# Designing a minibinder for a Mycolicibacterium cupin type-2 domain-containing protein

Target: MRTDLARGDTTVPVEIVTGGAPSTLIVQGLKLTPGASSGWHTHPGAEYSAITAGGVVLQTAESCTGTEFGSGQAVFIPAGVPHRVTNENAGAAEVVVTYTVPADAPLRIDAPDACVG

Starting binder: MTKLKKAIKELEKEGWMVMSVNLEYEPGDYYYADLTIERYDPKSKKPDGYITKNVRLRFDKSDQ

Folding the sequences together gives this model.
């Protein structure tokens, strides 16, 4: 018997490169209620996440107004890219977040607001 | 930007994620926002490295 834990389609080309060094795979379930916000941050490895319920808005320096992602979609965030995720919808958002980060690296690095100005 | 959104931005500047926002409207001029916030601290003893707190803020209803 096979059961999907999460499924989502990307809207952009995806390339995950670890450089051959040891990595840690982290898989987390995340629930964001309306108004929730990740704050601006980076990861030292790629994030690849499936939206399983509701929706989120992803901000980056290249998209300060943000891009909406809903159930059935996936978000890809390259290593080192500052981003901020919010729930602008009236219902909860659920996300299965995966990271592939260098072993021994901190998972999250706080970043300044990339959209000031 | 509402005062609630401004407060959330200030928490973000200090490294907090706001995981949940629960608004409670009472009769009168004010409402409350109950926030569950998380901060990544790789030096913490927590298994995932996150510290969690709950914060209650009060706002004037006219600020929405």
């Amino acid at each position: 018997m096979r059961t999907d834990l999460a499924r989502g389609d990307t809207t952009v080309p995806v390339e995950i490169v670890t450089g051959g060094a040891p990595s840690t795979l982290i898989v987390q379930g995340l629930k964001l209620t309306p108004g929730a916000s990740s704050g601006w941050h980076t990861h030292p490895g790629a994030e690849y996440s499936a939206i399983t319920a509701g929706g989120v808005v992803l901000q980056t320096a290249e998209s300060c107004t943000g891009t909406e992602f809903g159930s059935g979609q996936a978000v890809f965030i390259p290593a080192g890219v500052p981003h901020r995720v919010t729930n602008e919808n009236a219902g909860a958002a659920e996300v299965v977040v995966t990271y592939t980060v260098p072993a021994d690296a901190p998972l999250r690095i706080d970043a300044p607001d990339a959209c000031v100005g | 930007m509402t005062k609630l959104k401004k407060a959330i931005k200030e928490l973000e500047k200090e490294g907090w994620m706001v995981m949940s926002v629960n608004l409670e409207y009472e009769p009168g001029d004010y409402y409350y926002a109950d926030l569950t916030i998380e901060r990544y601290d790789p030096k913490s003893k927590k298994p995932d490295g996150y510290i969690t707190k709950n914060v209650r803020l009060r706002f004037d209803k006219s600020d929405q």

All structures here are computed rather than measured, as is every judgment that binding rises, falls or holds steady.

## Step 1

Problem: How does S20D+Y40E, in the binder's first and second strands, affect binding?

Solution: Predicted binding is essentially unchanged. Asp20 keeps serine's packing against target Thr33 and adds a hydrogen bond to it. Glu40 still lies against target Leu107 and Arg108, but loses tyrosine's contact with Pro106 and hydrogen-bonds to the backbone of Arg108 instead of Leu107. Elsewhere, binder Lys9 forms a salt bridge with target Asp113, and binder Tyr50 hydrogen-bonds to target Gln28. These changes may offset one another. The starting design remains the parent sequence, on which the next replacements are made.

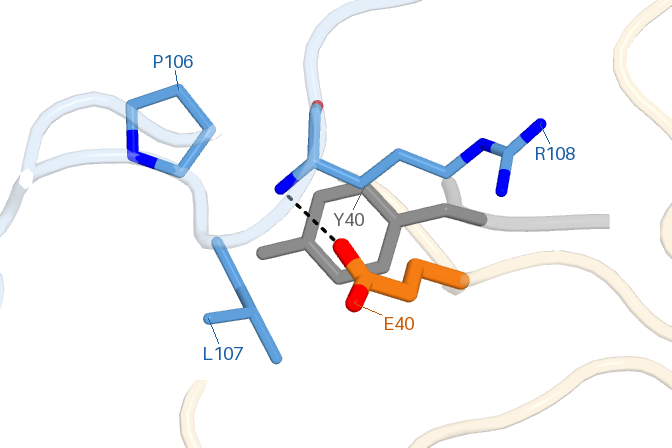
Y40E beside target Pro106, Leu107 and Arg108, with the old side chain gray, the new one orange and target residues blue. The close-ups each come from a single predicted structure, whose polar contacts are dashed; the text follows the consensus of the predictions, so the two can differ.

## Step 2

Problem: What follows from V18I, which adds one carbon to a side chain in the first strand?

Solution: The result is a predicted loss, and the parent sequence stays. Binder Val18 makes a backbone-to-backbone hydrogen bond with target Ser37, whereas the variant cannot be placed reliably. Isoleucine has the same backbone groups, so that contact alone does not explain the loss.

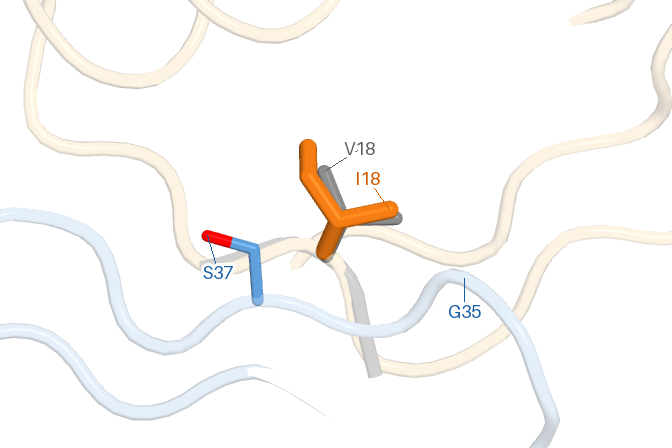
V18I near target Gly35 and Ser37.

## Step 3

Problem: M17G+S20H removes one side chain from the first strand and enlarges another. How does it fare?

Solution: It brings a large predicted gain and becomes the parent sequence. Binder Met17 lay against target Ser38 and Arg108, while Gly17 only grazes Ser37 and Ser38. His20 retains the packing on target Thr33 and adds a hydrogen bond to the backbone of Lys31. Histidine reaches farther than serine, and glycine may let the strand settle more closely, but their contributions cannot be separated.

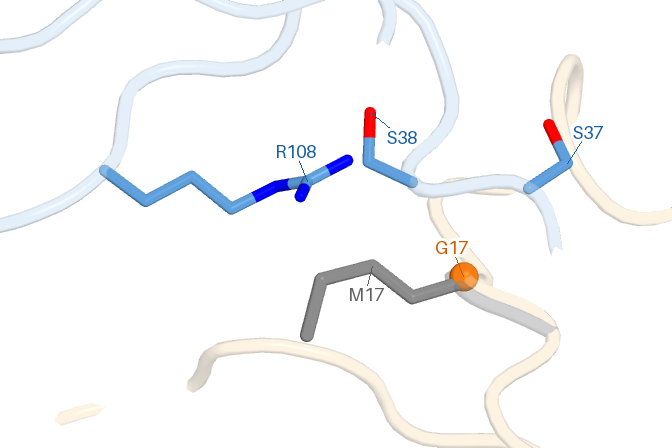
M17G with target Ser37, Ser38 and Arg108.

## Step 4

Problem: What happens when V18I+V21A changes two valines in the first strand?

Solution: A large loss is predicted, so neither is kept. In the parent sequence, Val18 pairs with the backbone of target Ser37, while Val21 hydrogen-bonds through its backbone to target Thr33 and rests on Gly35. The variant has no dependable binding pose. Alanine offers less packing surface and favors strands less, but V18I was already unfavorable alone.

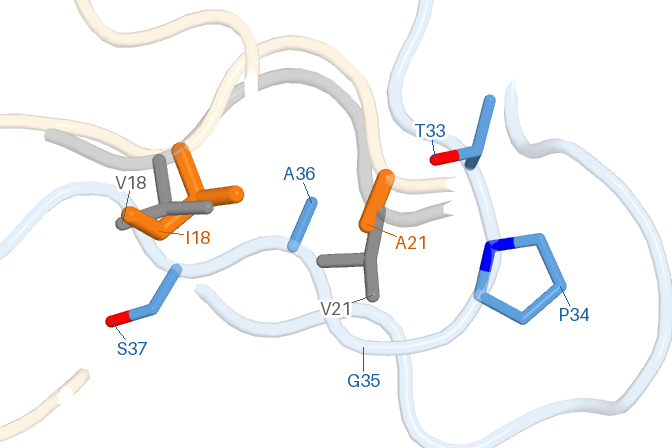
V18I+V21A in superimposed designs, beside target Thr33 through Ser37.

## Step 5

Problem: M19Q puts a polar side chain of similar length in the first strand. What is the effect?

Solution: This is a predicted loss and is discarded. Binder Met19 packs against target Leu32 and forms a backbone-to-backbone hydrogen bond with Thr33. The variant sits differently, leaving Gln19 without a lasting contact. A polar amide is probably a poor substitute for methionine's flexible, hydrophobic chain beside leucine.

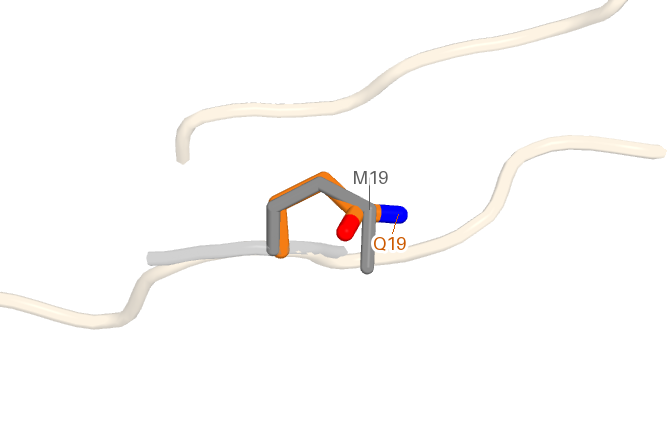
M19Q in superimposed designs, with no target residue near enough to draw.

## Step 6

Problem: How does the binder respond to G15V+Y40Q, in a loop and the second strand?

Solution: The pair gives a large predicted loss and is set aside. Binder Gly15 brushes target Arg108 and Asp110. Binder Tyr40 lies along the target's Pro106–Arg108 loop and hydrogen-bonds to the Leu107 backbone. The variant adopts another pose, in which neither new residue holds a contact. Valine may strain the binder's loop, or glutamine may cover the target's loop poorly.

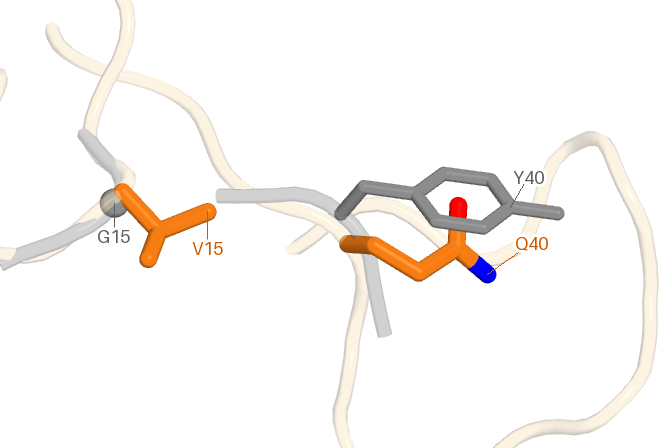
G15V+Y40Q in superimposed designs, with no target residue within drawing range.

## Step 7

Problem: What does K5V+V18I do, combining replacements in the first helix and first strand?

Solution: The parent sequence stands, because the predicted loss is large. Binder Lys5 has only a glancing contact with target Glu88, and binder Val18 supplies the backbone bond to Ser37. No reliable pose emerges for the variant. Valine suits helices less well than lysine, but the presence of V18I leaves the effect of K5V uncertain.

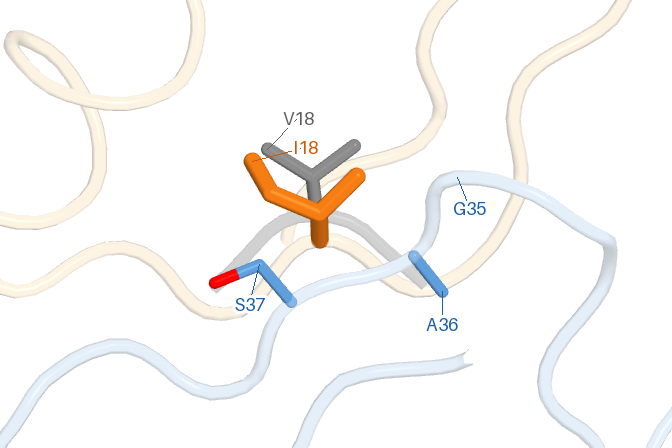
V18I in superimposed designs, next to target Gly35, Ala36 and Ser37.

## Step 8

Problem: E12I exchanges an acidic residue in the first helix for a hydrophobic one. What results?

Solution: This single replacement causes a large predicted loss and is not retained. Binder Glu12 hydrogen-bonds to target Ser37, packs against Gly39 and Arg84, and forms a salt bridge with Arg84. The variant binds in a different modelled pose, with no persistent contact from Ile12. Isoleucine can make neither polar interaction, which suggests that the carboxylate anchors the helix.

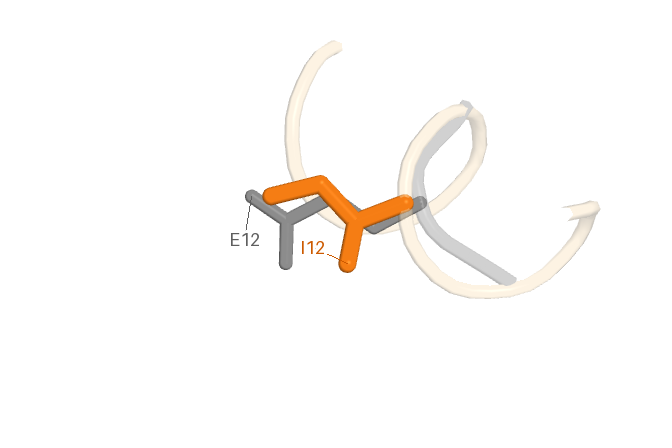
E12I in superimposed designs, with no target residue close enough to show.

## Step 9

Problem: What is the outcome of Y50R in the binder's third strand?

Solution: A predicted loss leaves the parent sequence in place. Binder Tyr50 packs against target Arg108, but Arg50 finds no steady partner. The pose shifts, and binder Tyr40 loses both its packing on target Pro106 and its hydrogen bond to the Leu107 backbone. An aromatic ring plausibly suits Arg108 better than a second positive charge does.

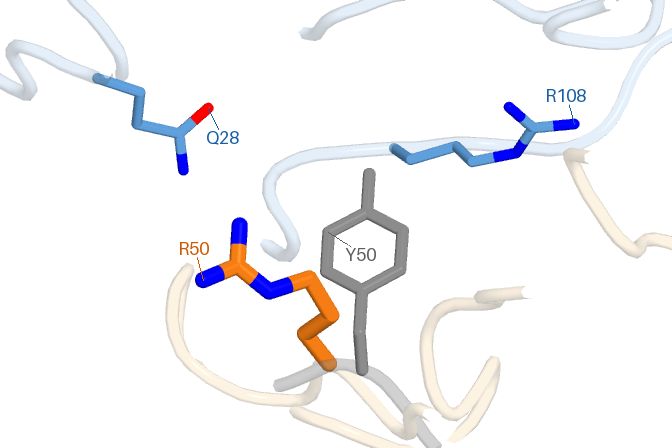
Y50R with target Gln28 and Arg108.

## Step 10

Problem: K9A+G15F shortens a side chain in the first helix and adds a ring to the following loop. How does binding change?

Solution: The predicted loss is large, and both are dropped. Binder Lys9 packs against target Arg84 despite their like charges, while binder Gly15 lightly touches Arg108 and Asp110. The variant's placement is uncertain. Alanine removes the possible repulsion but also the packing, and phenylalanine may not fit a loop built around glycine. Either could be responsible.

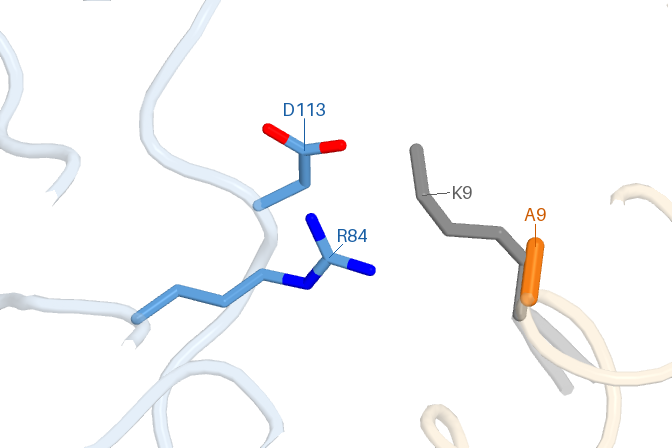
K9A in superimposed designs, beside target Arg84 and Asp113.

## Step 11

Problem: What comes of E12V+V21T, in the first helix and first strand?

Solution: Another large predicted loss keeps the parent sequence unchanged. Binder Glu12's bonds to target Ser37 and Arg84 and binder Val21's contacts with Thr33 and Gly35 give way to a complex with no well-defined pose. Losing the carboxylate could be enough, as step 8 suggests, so this says little about threonine at position 21.

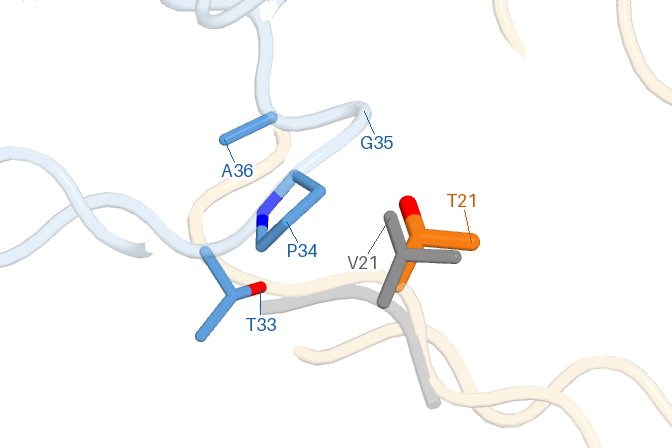
V21T in superimposed designs, alongside target Thr33, Pro34, Gly35 and Ala36.

## Step 12

Problem: V18T+H20Y places two hydroxyl-bearing side chains in the first strand. How does it compare with the parent sequence?

Solution: It shows a large predicted loss and goes no further. Binder Val18 bonds to the backbone of target Ser37, and binder His20 bonds to the Lys31 backbone while packing on Thr33. In the variant's different pose, neither position maintains contact. Threonine adds polarity and tyrosine adds bulk, and either might disturb the strand's fit.

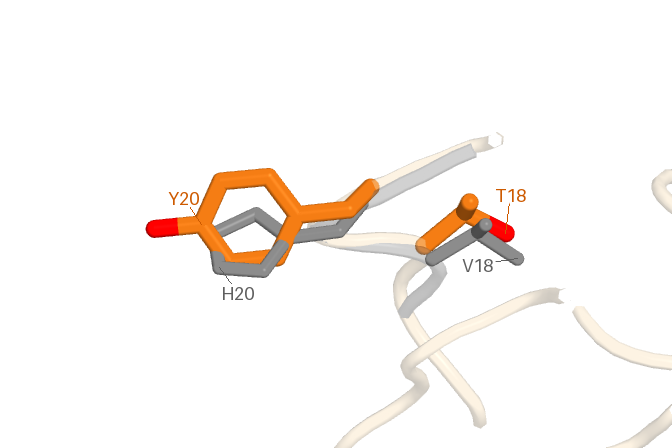
V18T+H20Y in superimposed designs, with no target residue near enough to appear.

## Step 13

Problem: How does M19L+V21S, also in the first strand, turn out?

Solution: A large predicted loss rules out carrying it forward. Binder Met19 and Val21 both hydrogen-bond to target Thr33 through their backbones, and they pack on Leu32 and Gly35 respectively. The variant yields no trustworthy pose. Leucine is hydrophobic but branched, and serine is small and polar, so either may spoil the packing that supports those bonds.

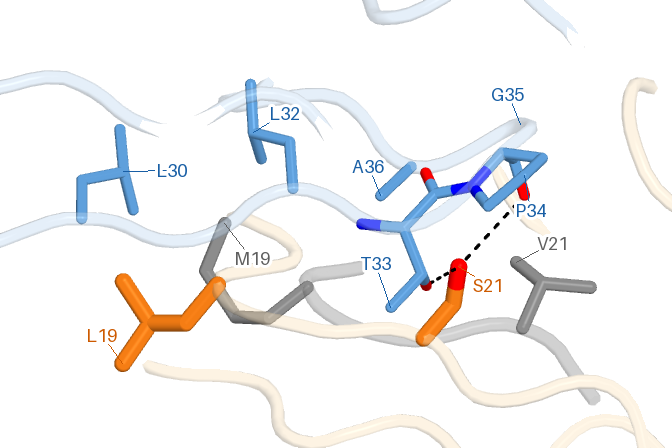
M19L+V21S with target Leu30 and Leu32 through Ala36.

## Step 14

Problem: K9R keeps a positive charge in the first helix but changes its shape. What does that do?

Solution: It produces a predicted gain and becomes the parent sequence. Like lysine, binder Arg9 packs against target Arg84, close to its positive charge, but it also forms a salt bridge with target Asp113. Arginine's longer reach and broad guanidinium group probably make that bridge easier to hold.

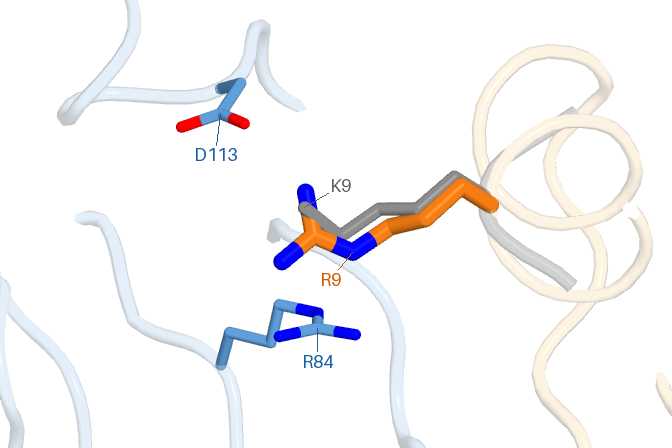
K9R with target Arg84 and Asp113.

## Step 15

Problem: What is the effect of E12Q+V18T, which changes polarity while roughly preserving both shapes?

Solution: The variant suffers a large predicted loss and is not adopted. In the parent sequence, Glu12 and Val18 both hydrogen-bond to target Ser37, and Glu12 also pairs with Arg84. The variant cannot be positioned with confidence. Glutamine can hydrogen-bond but cannot form a salt bridge, which fits a need for negative charge here, although V18T may also contribute.

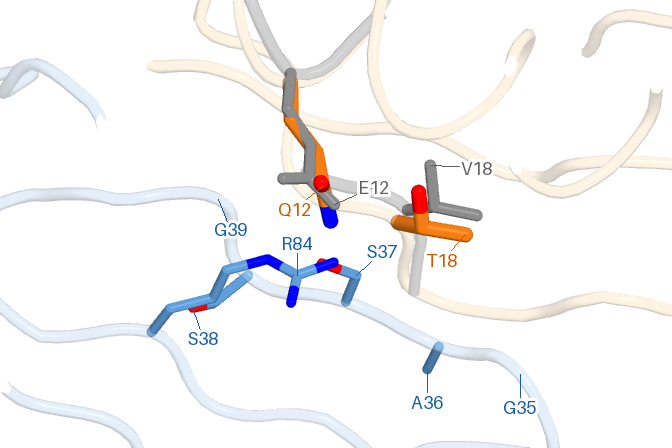
E12Q+V18T in superimposed designs, near target Gly35 through Gly39 and Arg84.

## Step 16

Problem: E12V+Y50L puts aliphatic side chains in the first helix and third strand. What happens?

Solution: The predicted loss is large, so the parent sequence is retained. Valine cannot reproduce binder Glu12's bonds to target Ser37 and Arg84, and leucine lacks the ring that binder Tyr50 lays against Arg108. No convincing pose is found. Both positions were sensitive when changed alone, but their shares here are unknown.

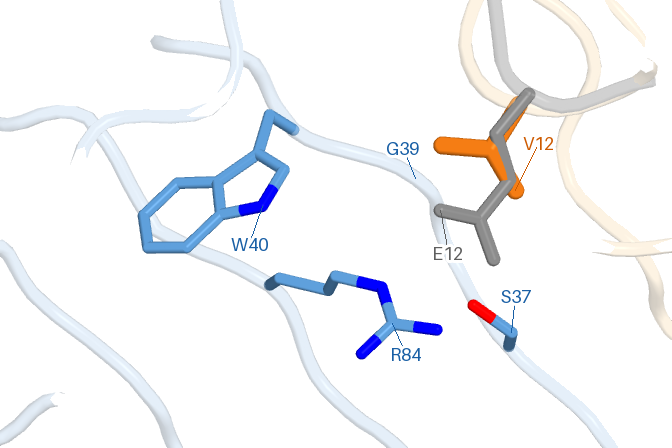
E12V in superimposed designs, with target Ser37, Gly39, Trp40 and Arg84.

## Step 17

Problem: How does Y40W+K45P, in the second strand and the loop after it, affect the binder?

Solution: The pair earns a predicted gain and is kept. Binder Trp40 still packs on target Pro106 and Arg108, though it gives up tyrosine's packing and hydrogen bond with Leu107. Neither lysine nor proline at binder position 45 has a stable target contact, but nearby Asp48 gains a hydrogen bond to target Gln28. The broader ring may pack better, or proline may stiffen the loop helpfully; neither is tested alone.

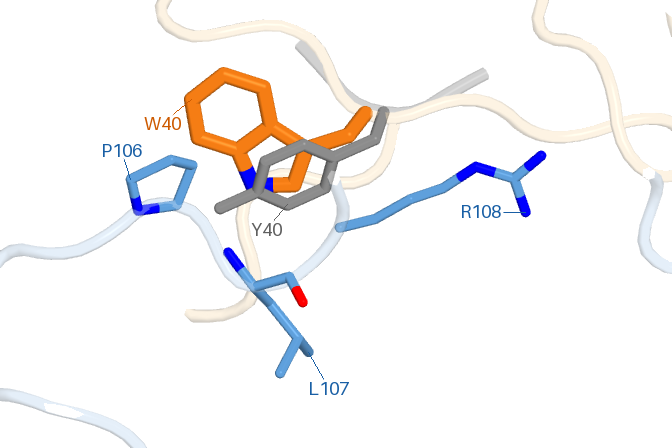
Y40W beside target Pro106, Leu107 and Arg108.

## What this target wants from a binder

The best design carries K9R+M17G+S20H+Y40W+K45P. It shows a large predicted gain over the start and has a confidently modelled interface.

Final binder: MTKLKKAIRELEKEGWGVMHVNLEYEPGDYYYADLTIERWDPKSPKPDGYITKNVRLRFDKSDQ

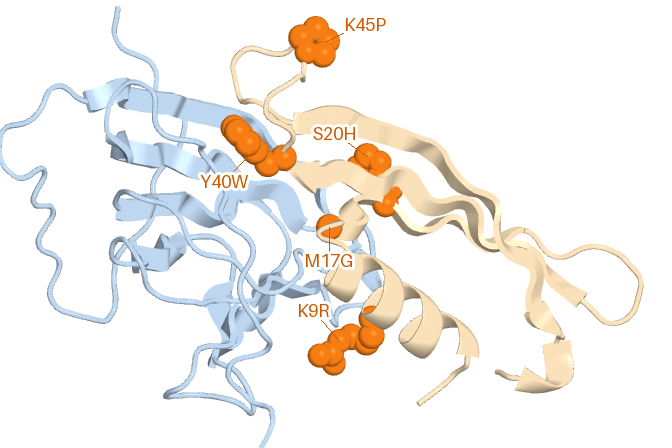
The final complex, with the target pale blue, the binder pale orange and side chains that differ from the start as orange spheres.

The predictions favor a binder strand that hydrogen-bonds along target Lys31, Thr33 and Ser37. It carries Val18, hydrophobic Met19 against target Leu30 and Leu32, and Val21 against Gly35, although position 21 is never changed alone. Gly17 and His20 are favored as a pair.

On the binder's helix, the predictions favor negatively charged Glu12 for target Ser37 and Arg84, and long, positive Arg9 to reach Asp113. Against the target's Pro106–Arg108 loop, they favor aromatic Tyr50 and Trp40, the latter together with Pro45, while binder Asp48 hydrogen-bonds to target Gln28.

The clearest things to avoid, on these predictions, are removing the charge at binder position 12, isoleucine at 18, polar glutamine at 19 and arginine at 50. Keeping Gly15 also looks prudent, though larger residues there appear only alongside other replacements.